Engineer: The target is a heavy-metal-associated domain-containing protein from Flavobacteriaceae: MKATAKIEKLNSDKCKRVIVRNLSRILEIKILEVDPKSNTLSFVYKSVKALNKVKRELRRIGFPIEKSFIKENTPEVSF

The starting nanobody, numbered sequentially like the target, is: QWQLVESGGGLVQAGGSLRLSCTASGFTLSNKLMAWYRQTAGNEREWVAYIGQWGLPLYAKSVKGRFTISRDNAKNTVYLQMNSLKPEDTAVYYCATDLGDGDDDEDAWYWGQGTPVTVSS

Predicted structure:
Amino acid sequence: MKATAKIEKLNSDKCKRVIVRNLSRILEIKILEVDPKSNTLSFVYKSVKALNKVKRELRRIGFPIEKSFIKENTPEVSF
Amino acid sequence: QWQLVESGGGLVQAGGSLRLSCTASGFTLSNKLMAWYRQTAGNEREWVAYIGQWGLPLYAKSVKGRFTISRDNAKNTVYLQMNSLKPEDTAVYYCATDLGDGDDDEDAWYWGQGTPVTVSS
């Protein structure tokens, strides 16, 4: 499953570095793209539990998701 | 127990290339964010690059397009290919991994010993 999320505060390369470091601790996801120009984060996740970990972590570090996700049916990714 | 050992540093002329290696022992790096930092005398360590466990690289502006970070999980090793080297790249280069543990709000890193790189004009 793939999600693309809008994060208003993701607006610089420093913010990208903070997000990548902290989300890399969540082993149940795979980060695809972090784009400060469009304020978007794209990732693959295996479960609703993993998605909720991403939401919680982003809120904790000050980068809450602003809008609803754009979701796609993606083939299961091996981690 | 844990060890990160950097190698591949040395003296190189401006415009030249070096490849740094960082081999982990005592742990596997396959599920770790790995990083390269560099440090000049009297300054704090400067971030150079990250590579996530899935291979997503991230670079500092000063090195983007010239440096390439990669990982070989089978060899428990991370690489930094440094091309088009400049005198400003002169520093001690450190391999590092994030010690964070999900619910832990520690910002601690585990560091290697460093490998010196000197770029002469």

Where do they meet?

Analyst: The site spans the target's basic helical stretch from K16 to R25, the following loop, and the strand from I29 to V34, with helical K53, R56, E57 and R60 nearby. These structures and binding effects, however plausible, are predictions rather than measurements.

Engineer: Take binder substitutions L33Y, Y50F and Q53R. L33 rests on target R21 and S24, Y50 on R17 and R21, and Q53 hydrogen-bonds to S24's backbone.

Analyst: Together they are predicted to diminish binding sharply, so the start remains the parent, our best design so far. No reliable pose emerges, and no single substitution can be blamed.

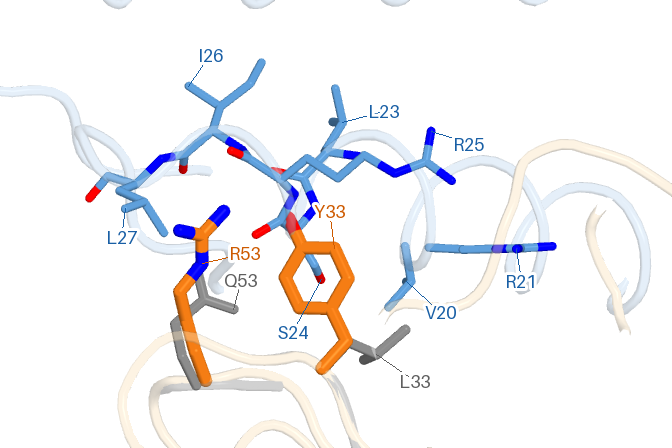
Q53R and L33Y overlaid on the parent's pose near target R21 and S24, with old side chains gray, new ones orange and target residues blue. Here and below, any dashes link polar atoms that lie close in one sampled model; a bond that most other predictions lack is treated as absent in the text.

Engineer: What about P57T in the binder's CDR2? The proline has no lasting target contact.

Analyst: It is predicted to boost binding, and this design becomes the parent. Threonine has no lasting contact either, so contacts don't explain the gain.

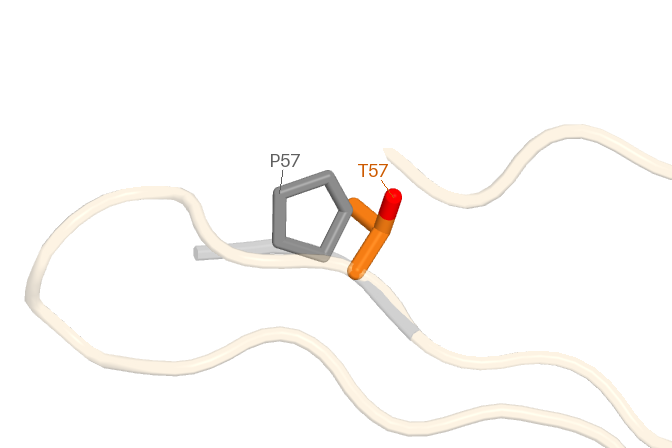
P57T, with no target residue close enough to show.

Engineer: And L56Y, L58V and G102Y? L56 touches target I31, L58 touches K16, R17 and V20, and G102's backbone hydrogen-bonds to R60.

Analyst: The combination is predicted to boost binding, and all three carry forward. Y56 lies against target K16, V20 and I31 through V34, hydrogen-bonding to V34's backbone. V58 keeps K16 and V20, while Y102 meets I26, K53 and E57. Binder D103 and D105 gain salt bridges to R56 and R60. The broad rings probably help by covering more surface, though neither is isolated here.

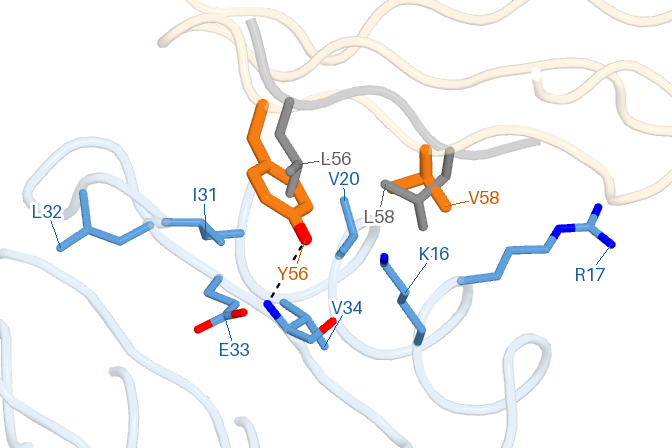
L56Y and L58V beside target K16, V20 and I31 through V34.

Engineer: What does D101Y do in CDR3? The aspartate only grazes target R25.

Analyst: Binding is predicted to diminish greatly, and the parent stays. Tyrosine merely brushes R25 and R60, while binder Y102 loses I26 and K53, and D103 loses its bridge to R56. The aspartate may support the loop's shape or complement the target's positive charge.

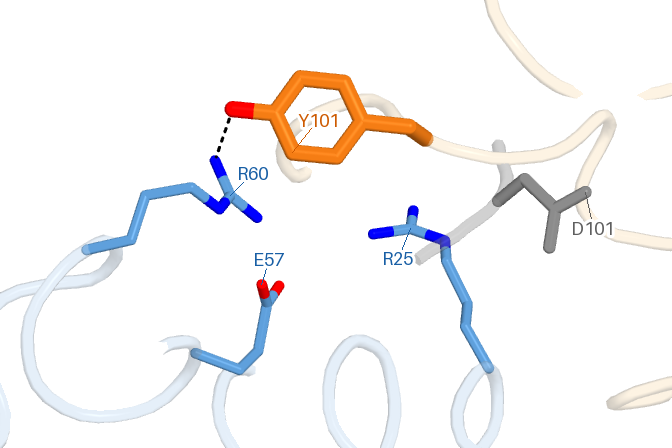
D101Y near target R25, E57 and R60.

Engineer: Consider L33I, Y56F and G100D. L33 contacts target R21 and S24, Y56 spans helix and strand, and G100 skims R25.

Analyst: This design is predicted to diminish binding markedly and is set aside. Phenylalanine lacks tyrosine's hydrogen-bonding hydroxyl, but with three substitutions and no dependable pose, the cause stays open.

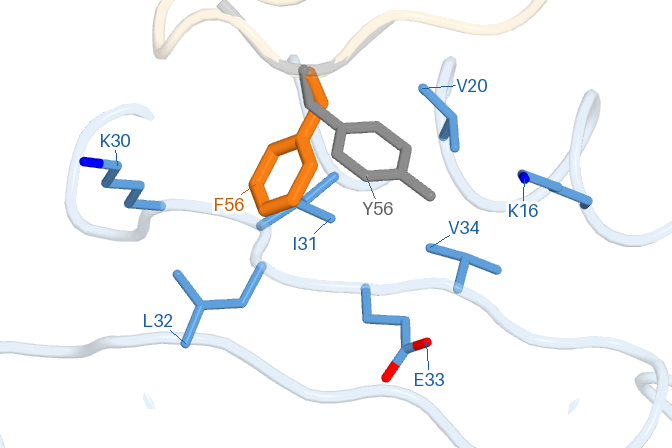
Y56F overlaid on the parent's pose near target K16, E33 and V34.

Engineer: How about Y56L, V58L and D101Y? Y56 bonds to target V34, V58 touches K16 and V20, and D101 grazes R25.

Analyst: They are predicted to diminish binding steeply, so the parent holds. L56 reaches only target V20 and I31, L58 keeps valine's partners, and Y101 rests on R25. The smaller footprint at 56 may hurt, but D101Y alone already brings a large predicted loss.

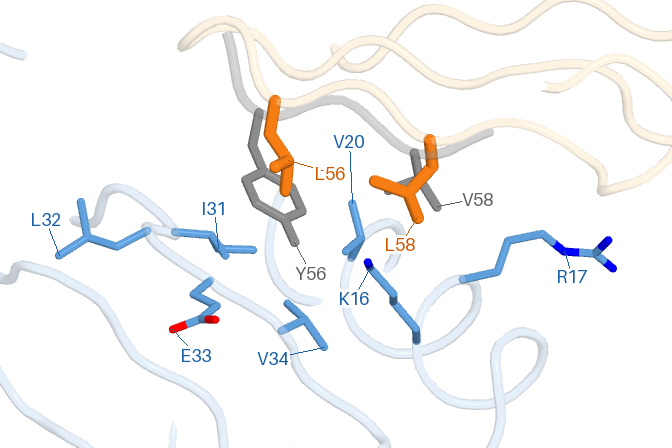
Y56L and V58L beside target K16, V20 and I31.

Engineer: And L33Y with E106F? L33 sits against target R21 and S24, and E106's backbone hydrogen-bonds to R25.

Analyst: The pair is predicted to diminish binding severely and is dropped. The pose is uncertain. Both designs containing L33Y fare badly, which might reflect crowding by the ring, but neither isolates it.

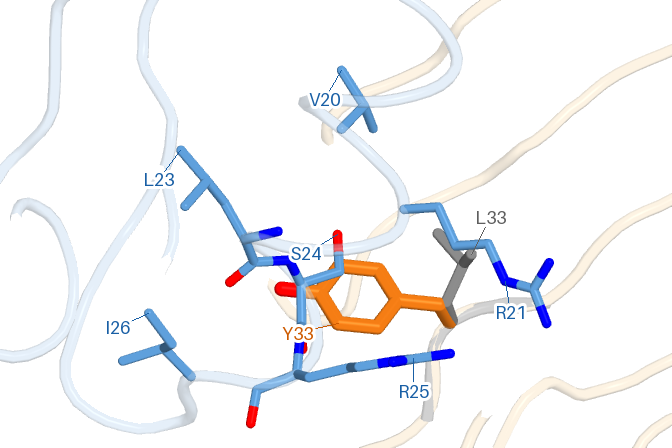
L33Y overlaid on the parent's pose near target V20, R21 and S24.

Engineer: What of L29I and G52T? Binder L29, in CDR1, has no consistent contact, and G52, in CDR2, brushes target S24.

Analyst: These are predicted to boost binding, giving a new parent. Binder I29 still lacks consistent contact, and T52 only skims target V20 and S24. Y56 gains a hydrogen bond to E33, although D103 approaches the similarly charged E57. One or both substitutions may help by adjusting how the loops sit.

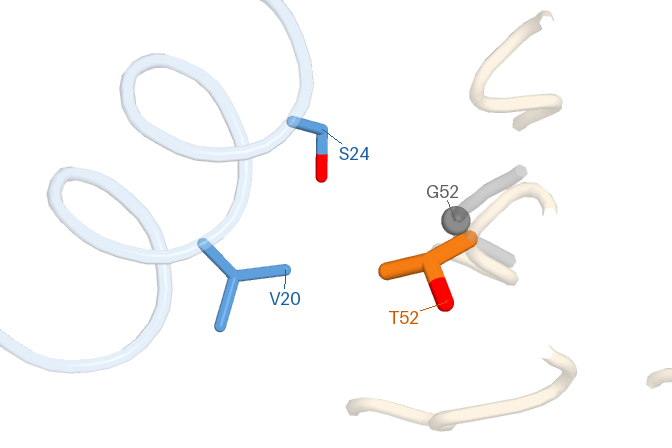
G52T beside target V20 and S24.

Engineer: What happens with Y102E? That CDR3 tyrosine lies against target I26, K53 and E57.

Analyst: It is predicted to diminish binding, so tyrosine stays. Glutamate forms a salt bridge with K53 but gives up I26 and E57, and binder D103 loses its bridge to R56. One exposed charge pair apparently cannot replace the ring's broader packing.

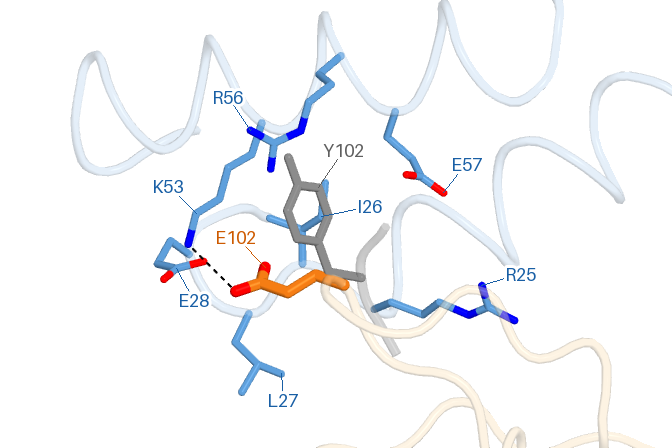
Y102E near target I26, K53, R56 and E57.

Engineer: Take Y56H with Y102D. Y56 hydrogen-bonds to target K16, E33 and V34, while Y102 covers I26, K53 and E57.

Analyst: Binding is predicted to diminish sharply, leaving the parent in place. There is no trustworthy pose. Both replacements are smaller, so lost packing is plausible, but their shares are unknown.

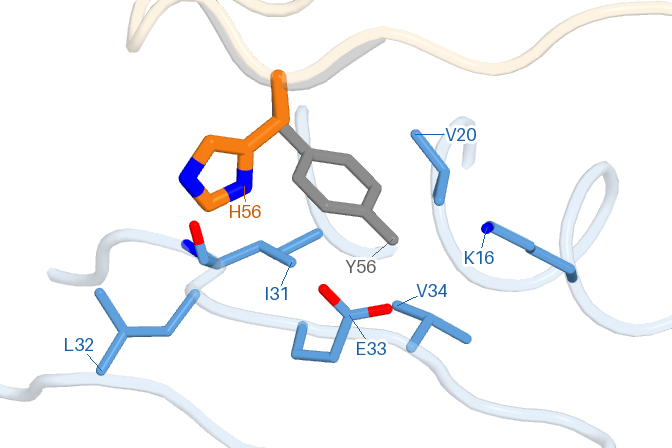
Y56H overlaid on the parent's pose near target K16, E33 and V34.

Engineer: And V58L alone? The valine touches target K16 and V20.

Analyst: Predicted binding is essentially unchanged, and the parent keeps valine. Leucine adds target R17, and binder A108 gains a backbone hydrogen bond to R21. Either aliphatic residue seems adequate, suggesting that the earlier gain with L58V came from one or both accompanying tyrosines.

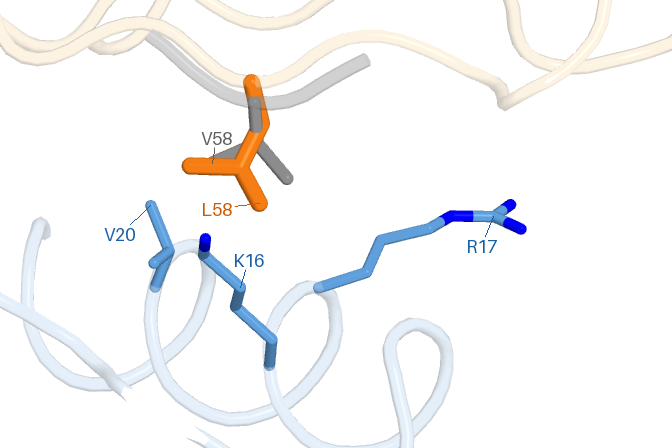
V58L beside target K16, R17 and V20.

Engineer: What about Y56F with D98G? Y56 both packs and hydrogen-bonds, and D98 forms salt bridges with target R21 and R25.

Analyst: This pair is predicted to diminish binding greatly and is not kept. F56 retains the packing but loses the hydrogen bonds, while G98 loses both bridges. Binder D103 also loses its bridge to R56. Polar interactions probably matter here, though the two substitutions cannot be separated.

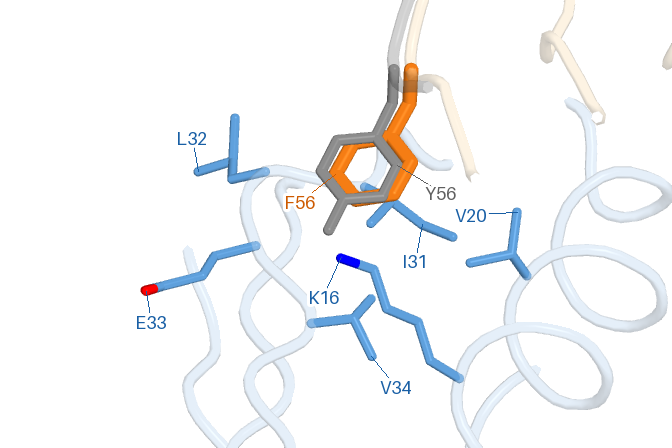
Y56F beside target K16, V20 and I31 through V34.

Engineer: Consider G100N, D103A and D105T. G100 grazes target R25, D103 pairs with R56 near E57, and D105 pairs with R60.

Analyst: They are predicted to diminish binding, so the parent stands. N100 still only grazes R25. A103 makes backbone hydrogen bonds to R21 and R25, and T105 to R21, but both salt bridges vanish and binder Y102 loses I26 and K53. A less acidic CDR3 may suit this basic surface less well.

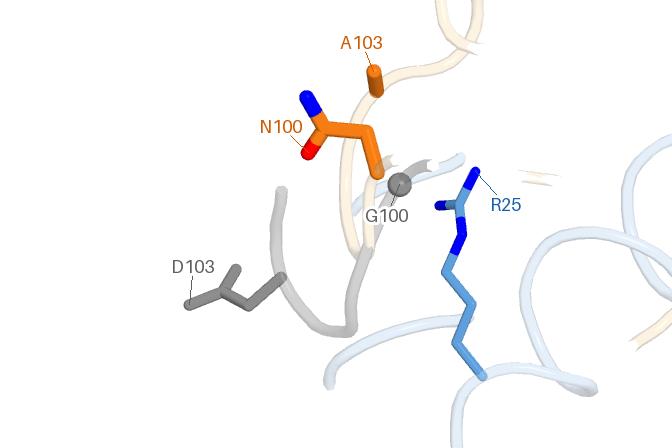
D103A and G100N near target R25, with the parent overlaid on the new pose.

Engineer: How do Y50R, Y102F and E106D fare? Y50 contacts target R17 and R21, Y102 contacts I26, K53 and E57, and E106's backbone bonds to R25.

Analyst: The design is predicted to diminish binding heavily and is discarded. No convincing pose emerges. An arginine beside two target arginines could be repelled, but the other substitutions may contribute.

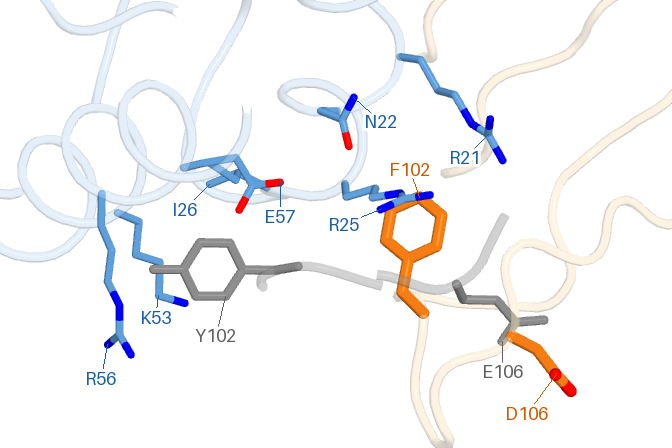
Y102F and E106D overlaid on the parent's pose near target R25, I26, K53 and E57.

Engineer: And Y50E alone, replacing that CDR2 ring against target R17 and R21?

Analyst: It is predicted to diminish binding sharply, so Y50 remains. The pose is unresolved, but opposite charge seems insufficient. Arginine's flat, charged end can stack on an aromatic ring, which may be what this position needs.

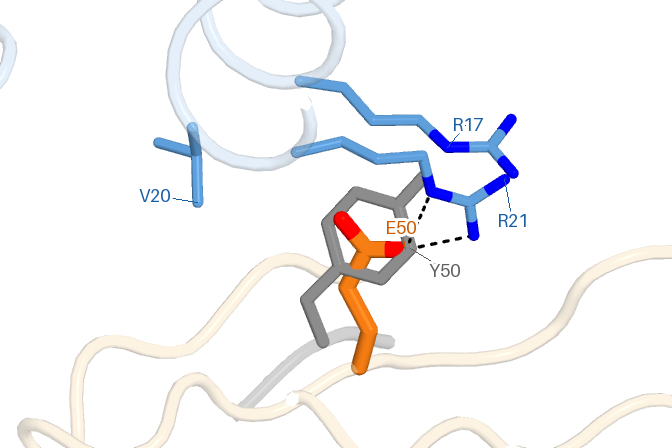
Y50E near target R17, V20 and R21.

Engineer: What about N31Y in CDR1? The asparagine lightly touches target L27.

Analyst: Binding is predicted to stay about level, and the parent is retained. Tyrosine also just brushes L27, so this position is probably peripheral.

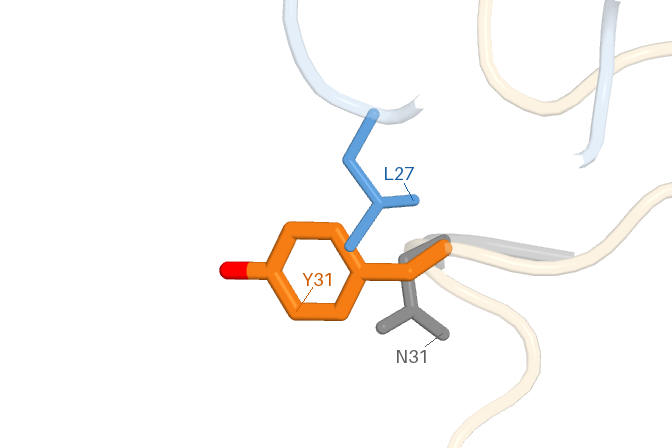
N31Y beside target L27.

Engineer: Which design ranks highest overall?

Analyst: The one carrying L29I, G52T, L56Y, P57T, L58V and G102Y, which together are predicted to boost binding greatly over the start. Its interface is confidently modelled, and its sequence is: QWQLVESGGGLVQAGGSLRLSCTASGFTISNKLMAWYRQTAGNEREWVAYITQWGYTVYAKSVKGRFTISRDNAKNTVYLQMNSLKPEDTAVYYCATDLGDYDDDEDAWYWGQGTPVTVSS

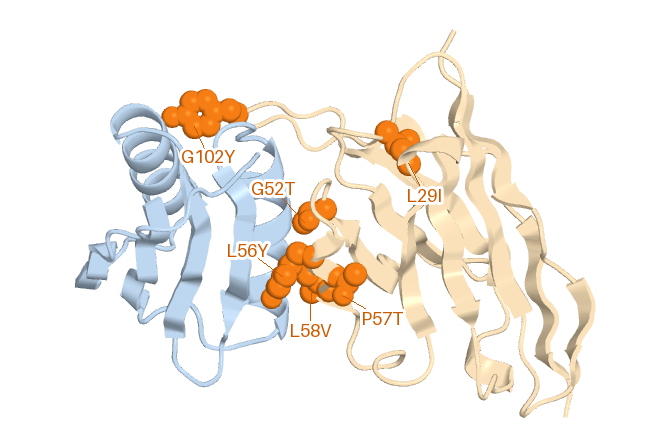
The whole complex, with the target pale blue, the binder pale orange and side chains that differ from the start as orange spheres.

Engineer: What does this target want from a binder?

Analyst: The predictions favor tyrosines at three binder positions: 50 against target R17 and R21, 56 packing and hydrogen-bonding across helix and strand, and 102 against I26, K53 and E57. They also favor an acidic CDR3, with D98, D103, D105 and D107 pairing with target arginines, and D101 retained despite its scant contact. Binder position 58 accepts valine or leucine, while L33, Q53, W47, W54 and W109 supply further contacts whose individual worth is untested.

The predictions disfavor trading the rings at 50 or 102 for glutamate, even beside positive charges, and placing tyrosine at 101. Replacing L33 or Y56, or removing the bridging aspartates, also looks risky, though that evidence comes only from combined substitutions.